Mutating a nanobody against a DUF1508 protein

The surface this nanobody covers, on a DUF1508 domain-containing protein from Amycolatopsis, spans strands, loops and a helical stretch, and mixes alanines and aromatic rings with charged side chains. None of these binders has been made or assayed; all structures and binding effects are predictions.

Target: MKREPRFQLVRTAPDRVHWRLLGGNNASLGAAATDFARVDDCLAAIGWLRAHLDEPAVEFAHASGGRWRWRLRAADGPVAVATHAYGRRIEAQRGLDRFRSAVAAADTARDVETIVDWRTKYRANSRPAQ

Starting nanobody: QVQLQESGGGLVQPGGSLRLSCSASGSLSDFYSVGWYRQALGKQRELVANIVFFGSPNYIDSVKGRFTISRDNAKNMVYLQMNSLKPEDTAVYFCNARGKSFDDPDEYIDYWGQGTQVTVSS

Co-folded model of the target and the binder:
Amino acid sequence: MKREPRFQLVRTAPDRVHWRLLGGNNASLGAAATDFARVDDCLAAIGWLRAHLDEPAVEFAHASGGRWRWRLRAADGPVAVATHAYGRRIEAQRGLDRFRSAVAAADTARDVETIVDWRTKYRANSRPAQ
Amino acid sequence: QVQLQESGGGLVQPGGSLRLSCSASGSLSDFYSVGWYRQALGKQRELVANIVFFGSPNYIDSVKGRFTISRDNAKNMVYLQMNSLKPEDTAVYFCNARGKSFDDPDEYIDYWGQGTQVTVSS
């Protein structure tokens, strides 16, 4: 597949939507750090990310299973996360580099596609210990 | 692991005011969205207000102009100022923080407090 990178909105419930960024082969390069109640907020988050691409702090976390993920954090909270877990930290960095390049190249005109995907998992917090 | 604890609920007459507070035991700056939900007896939990990083606070129509949500990330607090309270606002109010799982990027996590009762009656 030889497509330009693109944002896609994913609706997982009537009041839950998030964005993901697809690469030229439809691989998911990254996604919003949370969901949104309103499509307009989700679109605003995409716009903000494009306008401030290099401003968020980069975090690398060693997830369970010995894998690495990147996360972008703005002053008030995380904005984007890797959708892929990497075997090494340097590979996570390269994945972030691809994500940033794709954000810059992506067409974010008003025709951002919305899909419905009920596969997304949700869980509530565990109650605090004691 | 964020633990949320609400306070500030109580009994108030119609037209009165209350300020709800939510204390977090972890960093609220780890979550993209924080907010307040409410659940009246026999009803489903509904959104009241939330703050996302990139936009103005969001409110459901029935509370616009009366309720104000704010957050203080340095103190790990979220607030809901409720003015001009009506009997219809009677509910248990829950603080919520929302984000993606860091261990499983296909999974979303909601953190909820225990709730604080707000009762508006004459």

Numbering runs sequentially along each chain. Mutations are always in the binder, and each mutant is built from, and compared with, the best design so far.

1. How does Y108D rate for binding? Harmful, by prediction. In CDR3, Y108 lies against target H18, T34, D35, T120 and Y122, and its backbone pairs with target K121 and R123. The mutant has no reliable pose, perhaps because aspartate removes a broad ring and puts negative charge near target D35.

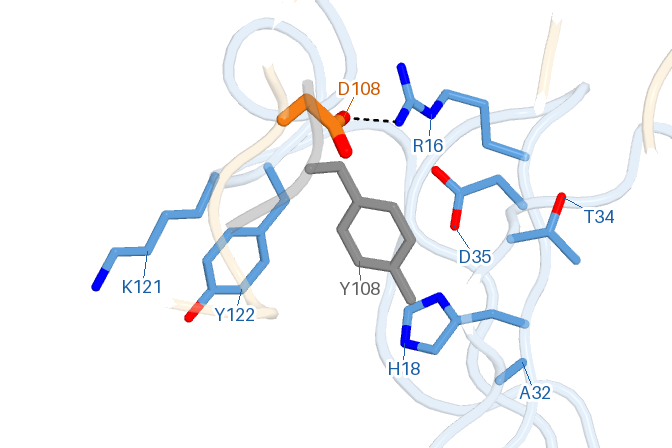
Y108D near target H18, D35 and Y122, with the old side chain gray, the new one orange and target residues blue. Only one of the repeated predictions is pictured each time, with dashes for its possible hydrogen bonds; only those that persist from model to model count as bonds in the text.

2. With G99N as the only difference, would binding stay the same? No, it is predicted to decrease. G99 in CDR3 only grazes target A33 and T34. The asparagine mutant cannot be placed with confidence, and such faint contacts do not explain why.

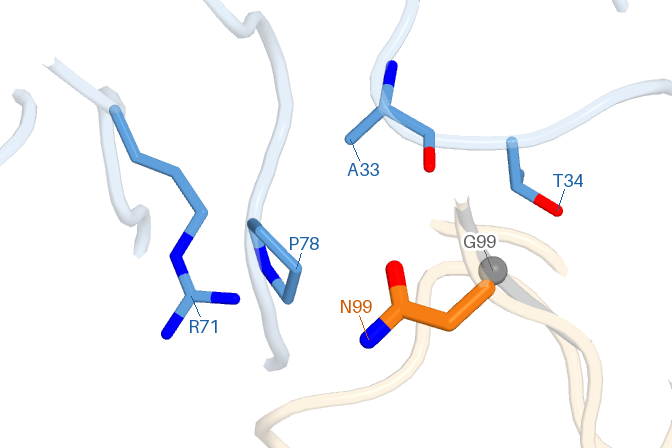
G99N, overlaid on the earlier pose, near target A33 and T34.

3. Up, down or flat: where do F53L, K100F and D110T take binding? Down, in the model. F53 in CDR2 rests on target W48, A74 and D76. In CDR3, K100 rests on target A33 and V81, and D110 forms a salt bridge with target R16. The new pose is uncertain, and any of the changes could be responsible.

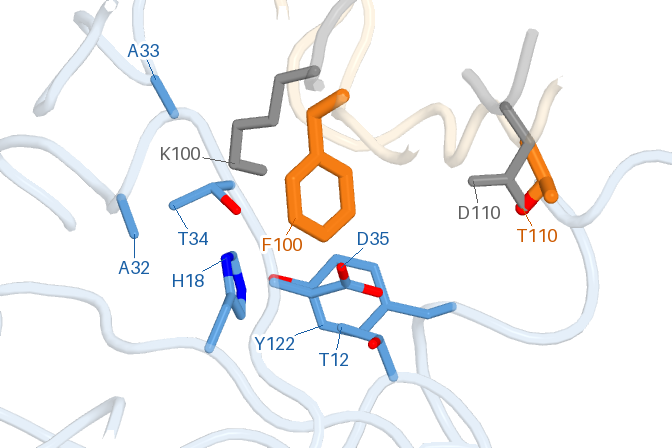
K100F and D110T near target H18, A33 and D35.

4. Do K100V, P105E and Y108T impair binding? Yes, they are expected to. These CDR3 mutations shorten the lysine lying on target A33 and V81, replace a rigid proline against target R69, and remove the tyrosine ring. No dependable pose emerges to separate their effects.

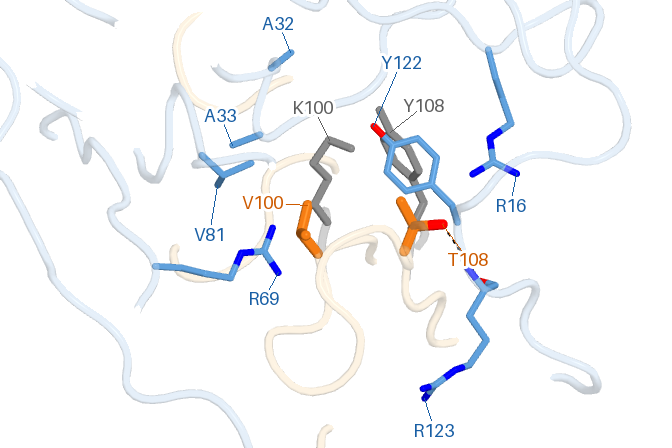
Y108T and K100V near target A33, V81 and Y122.

5. How do S29G and Y108L look for binding? Poor; predicted binding deteriorates. S29 in CDR1 hydrogen-bonds to target R73 through its backbone, which glycine could also do. Glycine may loosen the loop, though, or leucine may fit the tyrosine's site badly. The mutant's placement is too uncertain to tell.

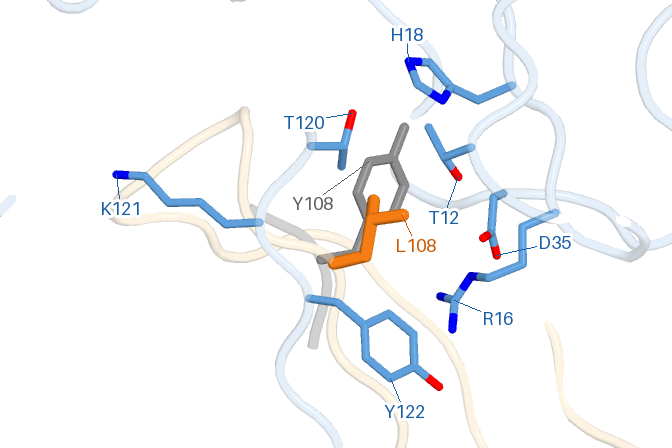
Y108L near target H18, D35 and Y122.

6. What is the verdict on V52N? Harmful, the model suggests. V52 in CDR2 sits against target D41. Asparagine could in principle hydrogen-bond there, but no settled pose appears. Valine's branched, nonpolar shape may help support the loop.

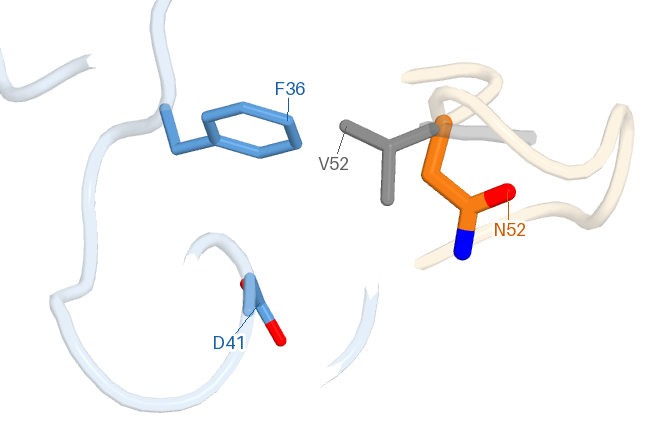
V52N near target F36 and D41.

7. Would binding hold steady with D106G and Y108R? No, a decrease is predicted. D106 in CDR3 pairs its backbone with target K121, as Y108 does. The mutant lacks a trustworthy pose, and added flexibility from glycine cannot be distinguished from loss of the ring.

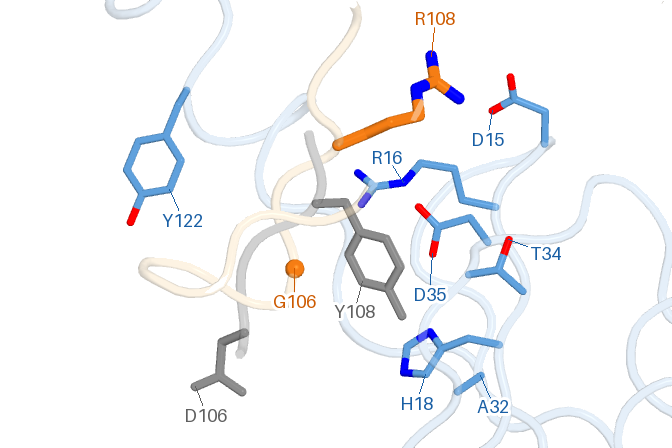
Y108R and D106G near target R16, D35 and Y122.

8. Do V52P and Y108D send binding up, down or flat? Down, as computed. The valine on target D41 and the tyrosine by target D35 both go, leaving no convincing pose. Y108D already fares worse alone, so this says little about proline.

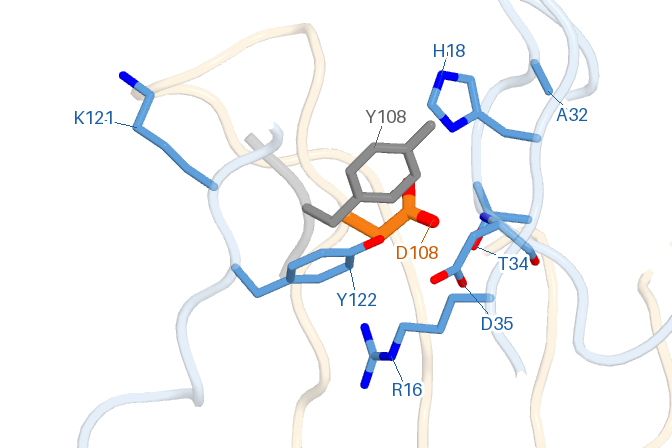
Y108D, overlaid on the earlier pose, near target H18, D35 and Y122.

9. Does F53R weaken binding? Yes, by prediction, and the pose becomes uncertain. Arginine might have paired with target D76, but it replaces a ring lying on target W48 and A74. This patch seems to suit phenylalanine better than a flexible, charged chain.

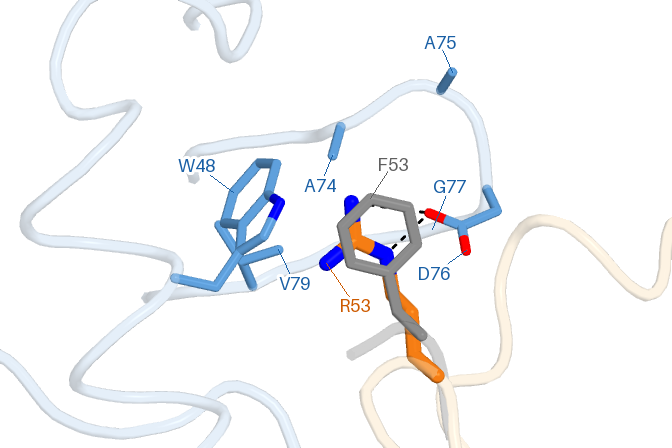
F53R near target W48, A74 and D76.

10. What is the outlook for S56R, F102W and Y108R? Promising: predicted binding improves, and this becomes the best design so far. In CDR2, S56 has no lasting contact, whereas R56 forms a salt bridge with target D41, despite lying against the like-charged target R38. In CDR3, W102 keeps the phenylalanine's contacts with target A61, R69 and R71 and adds a backbone hydrogen bond to R69. R108 only brushes the tyrosine's old site, so that ring is dispensable in this combination. No single mutation can claim the gain.

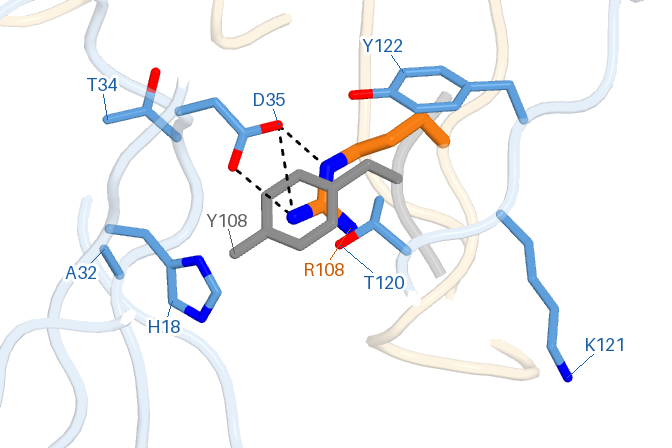
Y108R near target D35, T120, K121 and Y122.

11. How do F31L and G55A rate? Neutral in the prediction, so neither is kept. Position 31 in CDR1 skims target P78 with either side chain. In CDR2, A55 settles against target D41, which glycine hardly reaches. Binder F54 gains target V79, while binder F53 loses target W48 and V79 and binder D30 loses its salt bridge to target R73. These shifts may cancel.

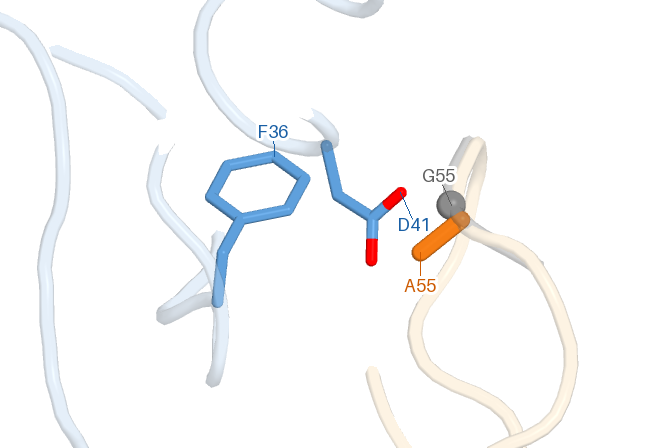
G55A near target F36 and D41.

12. If I109E were the only change, would binding be unaffected? No, it is expected to fall. By now, I109 in CDR3 has no persistent target contact, and the mutant has no reliable pose. The contacts leave this loss unexplained.

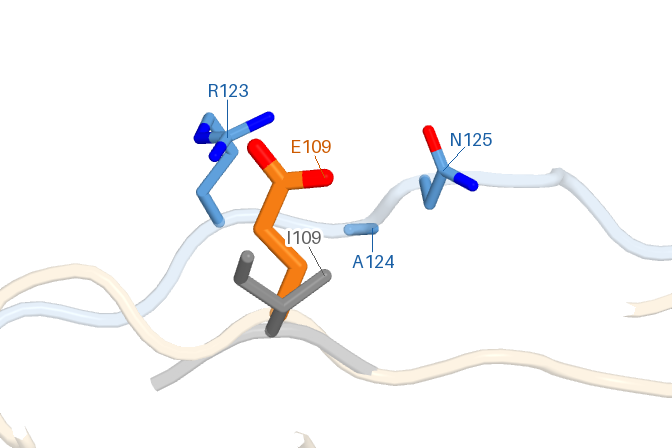
I109E, overlaid on the earlier pose, near target R123, A124 and N125.

13. Up, down or flat for D30E with D110A? Far down, the model predicts, with no credible pose. D30 in CDR1 forms a salt bridge with target R73 close to the acidic target E59, so a longer side chain may misplace the charge. D110 now only grazes target Y122, N125 and S126, but could still shape CDR3.

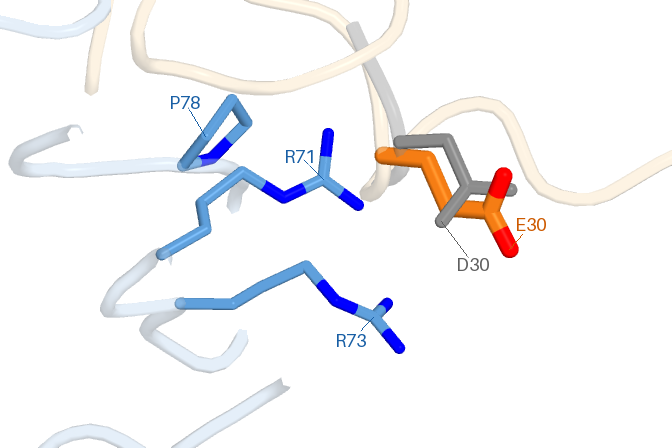
D30E, overlaid on the earlier pose, near target R71 and R73.

14. Do Y32H and E107F hurt binding? Yes, predicted binding drops sharply. Y32 in CDR1 covers target A33, T34 and D35 and hydrogen-bonds to D35. E107 in CDR3 forms a salt bridge with target R123. Histidine has less reach than tyrosine and phenylalanine has no charge, so either could matter; the new pose is unresolved.

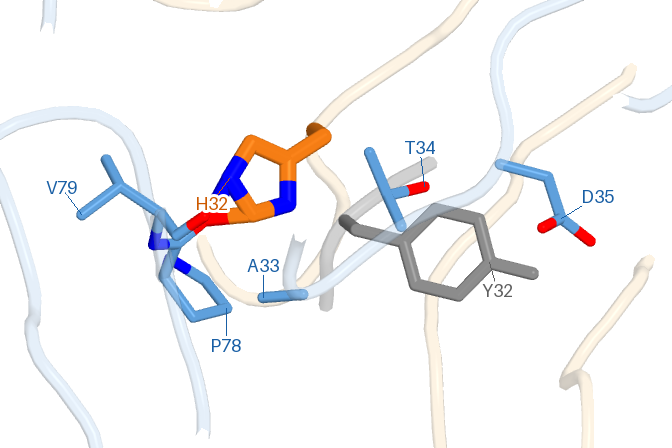
Y32H near target A33, T34 and D35.

15. How does G55A look by itself? Favorable: modelled binding improves, and the mutation is kept. The added methyl group turns a glancing contact with target D41 into packing and may stiffen CDR2. Binder F53 trades target W48 for P78, binder F54 leaves target A44, and binder R56 loses its bridge to target D41. The earlier flat result suggests that F31L offsets this benefit.

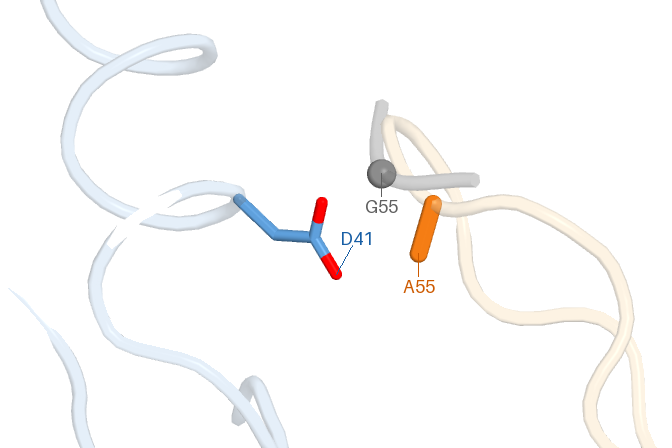
G55A beside target D41.

16. How should F54L be rated? Beneficial, by prediction, and it is carried forward. F54 in CDR2 touches target F36, A45 and W48. Leucine keeps A45 and W48, while binder A55 takes over F36. Binder S29 and Y32 gain target D76 and P78 respectively, though binder D30 loses its bridge to target R71. A smaller hydrophobic side chain may let the loops sit closer.

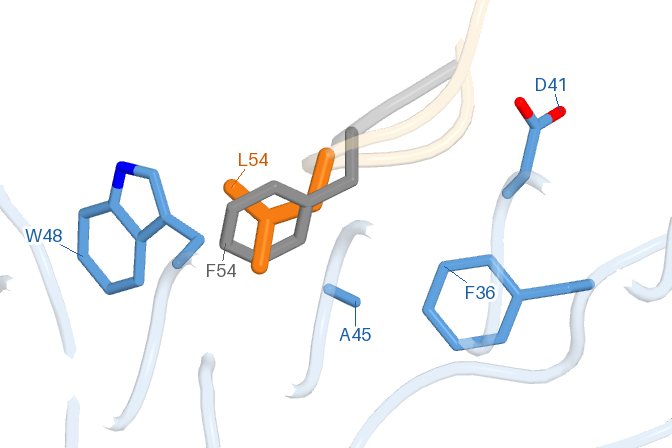
F54L near target F36, A45 and W48.

17. Would binding remain the same with G99R and S101D? No, it is predicted to increase, and both are kept. Neither new CDR3 residue holds a steady target contact, and the old serine only skims target R71 and R123. Elsewhere, binder D30 regains its bridge to target R71, binder K100 forms one with target D35, and binder D103 meets target A63. Binder S29 leaves target D76, and binder R98 moves away from target Y122 and the like-charged R16. The pair may act indirectly, through loop shape. Since arginine fits at 99, bulk alone is unlikely to explain G99N.

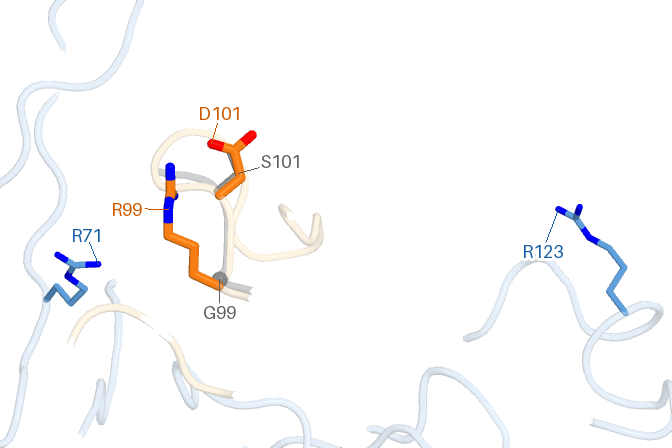
S101D and G99R near target R71 and R123.

The best design overall carries F54L, G55A, S56R, G99R, S101D, F102W and Y108R. It is predicted to bind far better than the start, with a confidently modelled interface.

Final nanobody: QVQLQESGGGLVQPGGSLRLSCSASGSLSDFYSVGWYRQALGKQRELVANIVFLARPNYIDSVKGRFTISRDNAKNMVYLQMNSLKPEDTAVYFCNARRKDWDDPDERIDYWGQGTQVTVSS

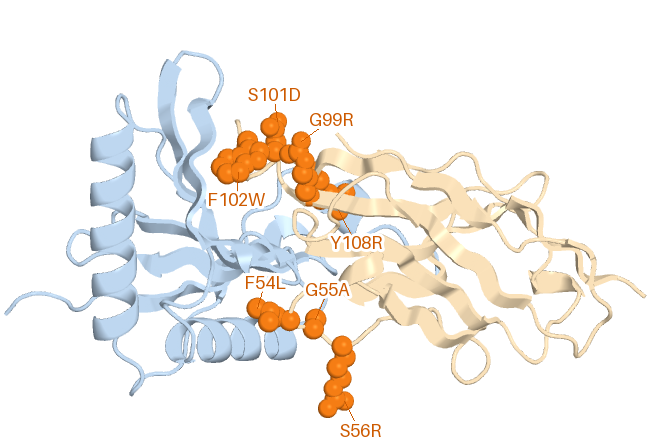
The final complex, with the target pale blue, the binder pale orange and the changed side chains as orange spheres.

What does this target want from a binder? The predictions favor a compact, nonpolar CDR2: phenylalanine at 53 against target A74 to P78, leucine at 54 on target A45 and W48, and alanine at 55 on target F36 and D41. Single mutations support these choices best.

The favored design also matches charges, with binder D30 facing target R71 and R73 and binder K100 facing target D35. Binder Y32 covers target A33 to D35, and binder W102 lies over target A61, R69 and R71, beside further contacts from binder D103 and P105. These positions change only in combinations, so their individual needs are less certain. The starting contacts with the target's tail, from T120 onward, are absent from the final interface.

The predictions argue against asparagine at binder positions 52 and 99, arginine at 53, aspartate at 108 and glutamate at 109, and strongly against the pairs D30E with D110A and Y32H with E107F. They also favor judging each mutation in context, since Y108R and G55A fare differently depending on what accompanies them.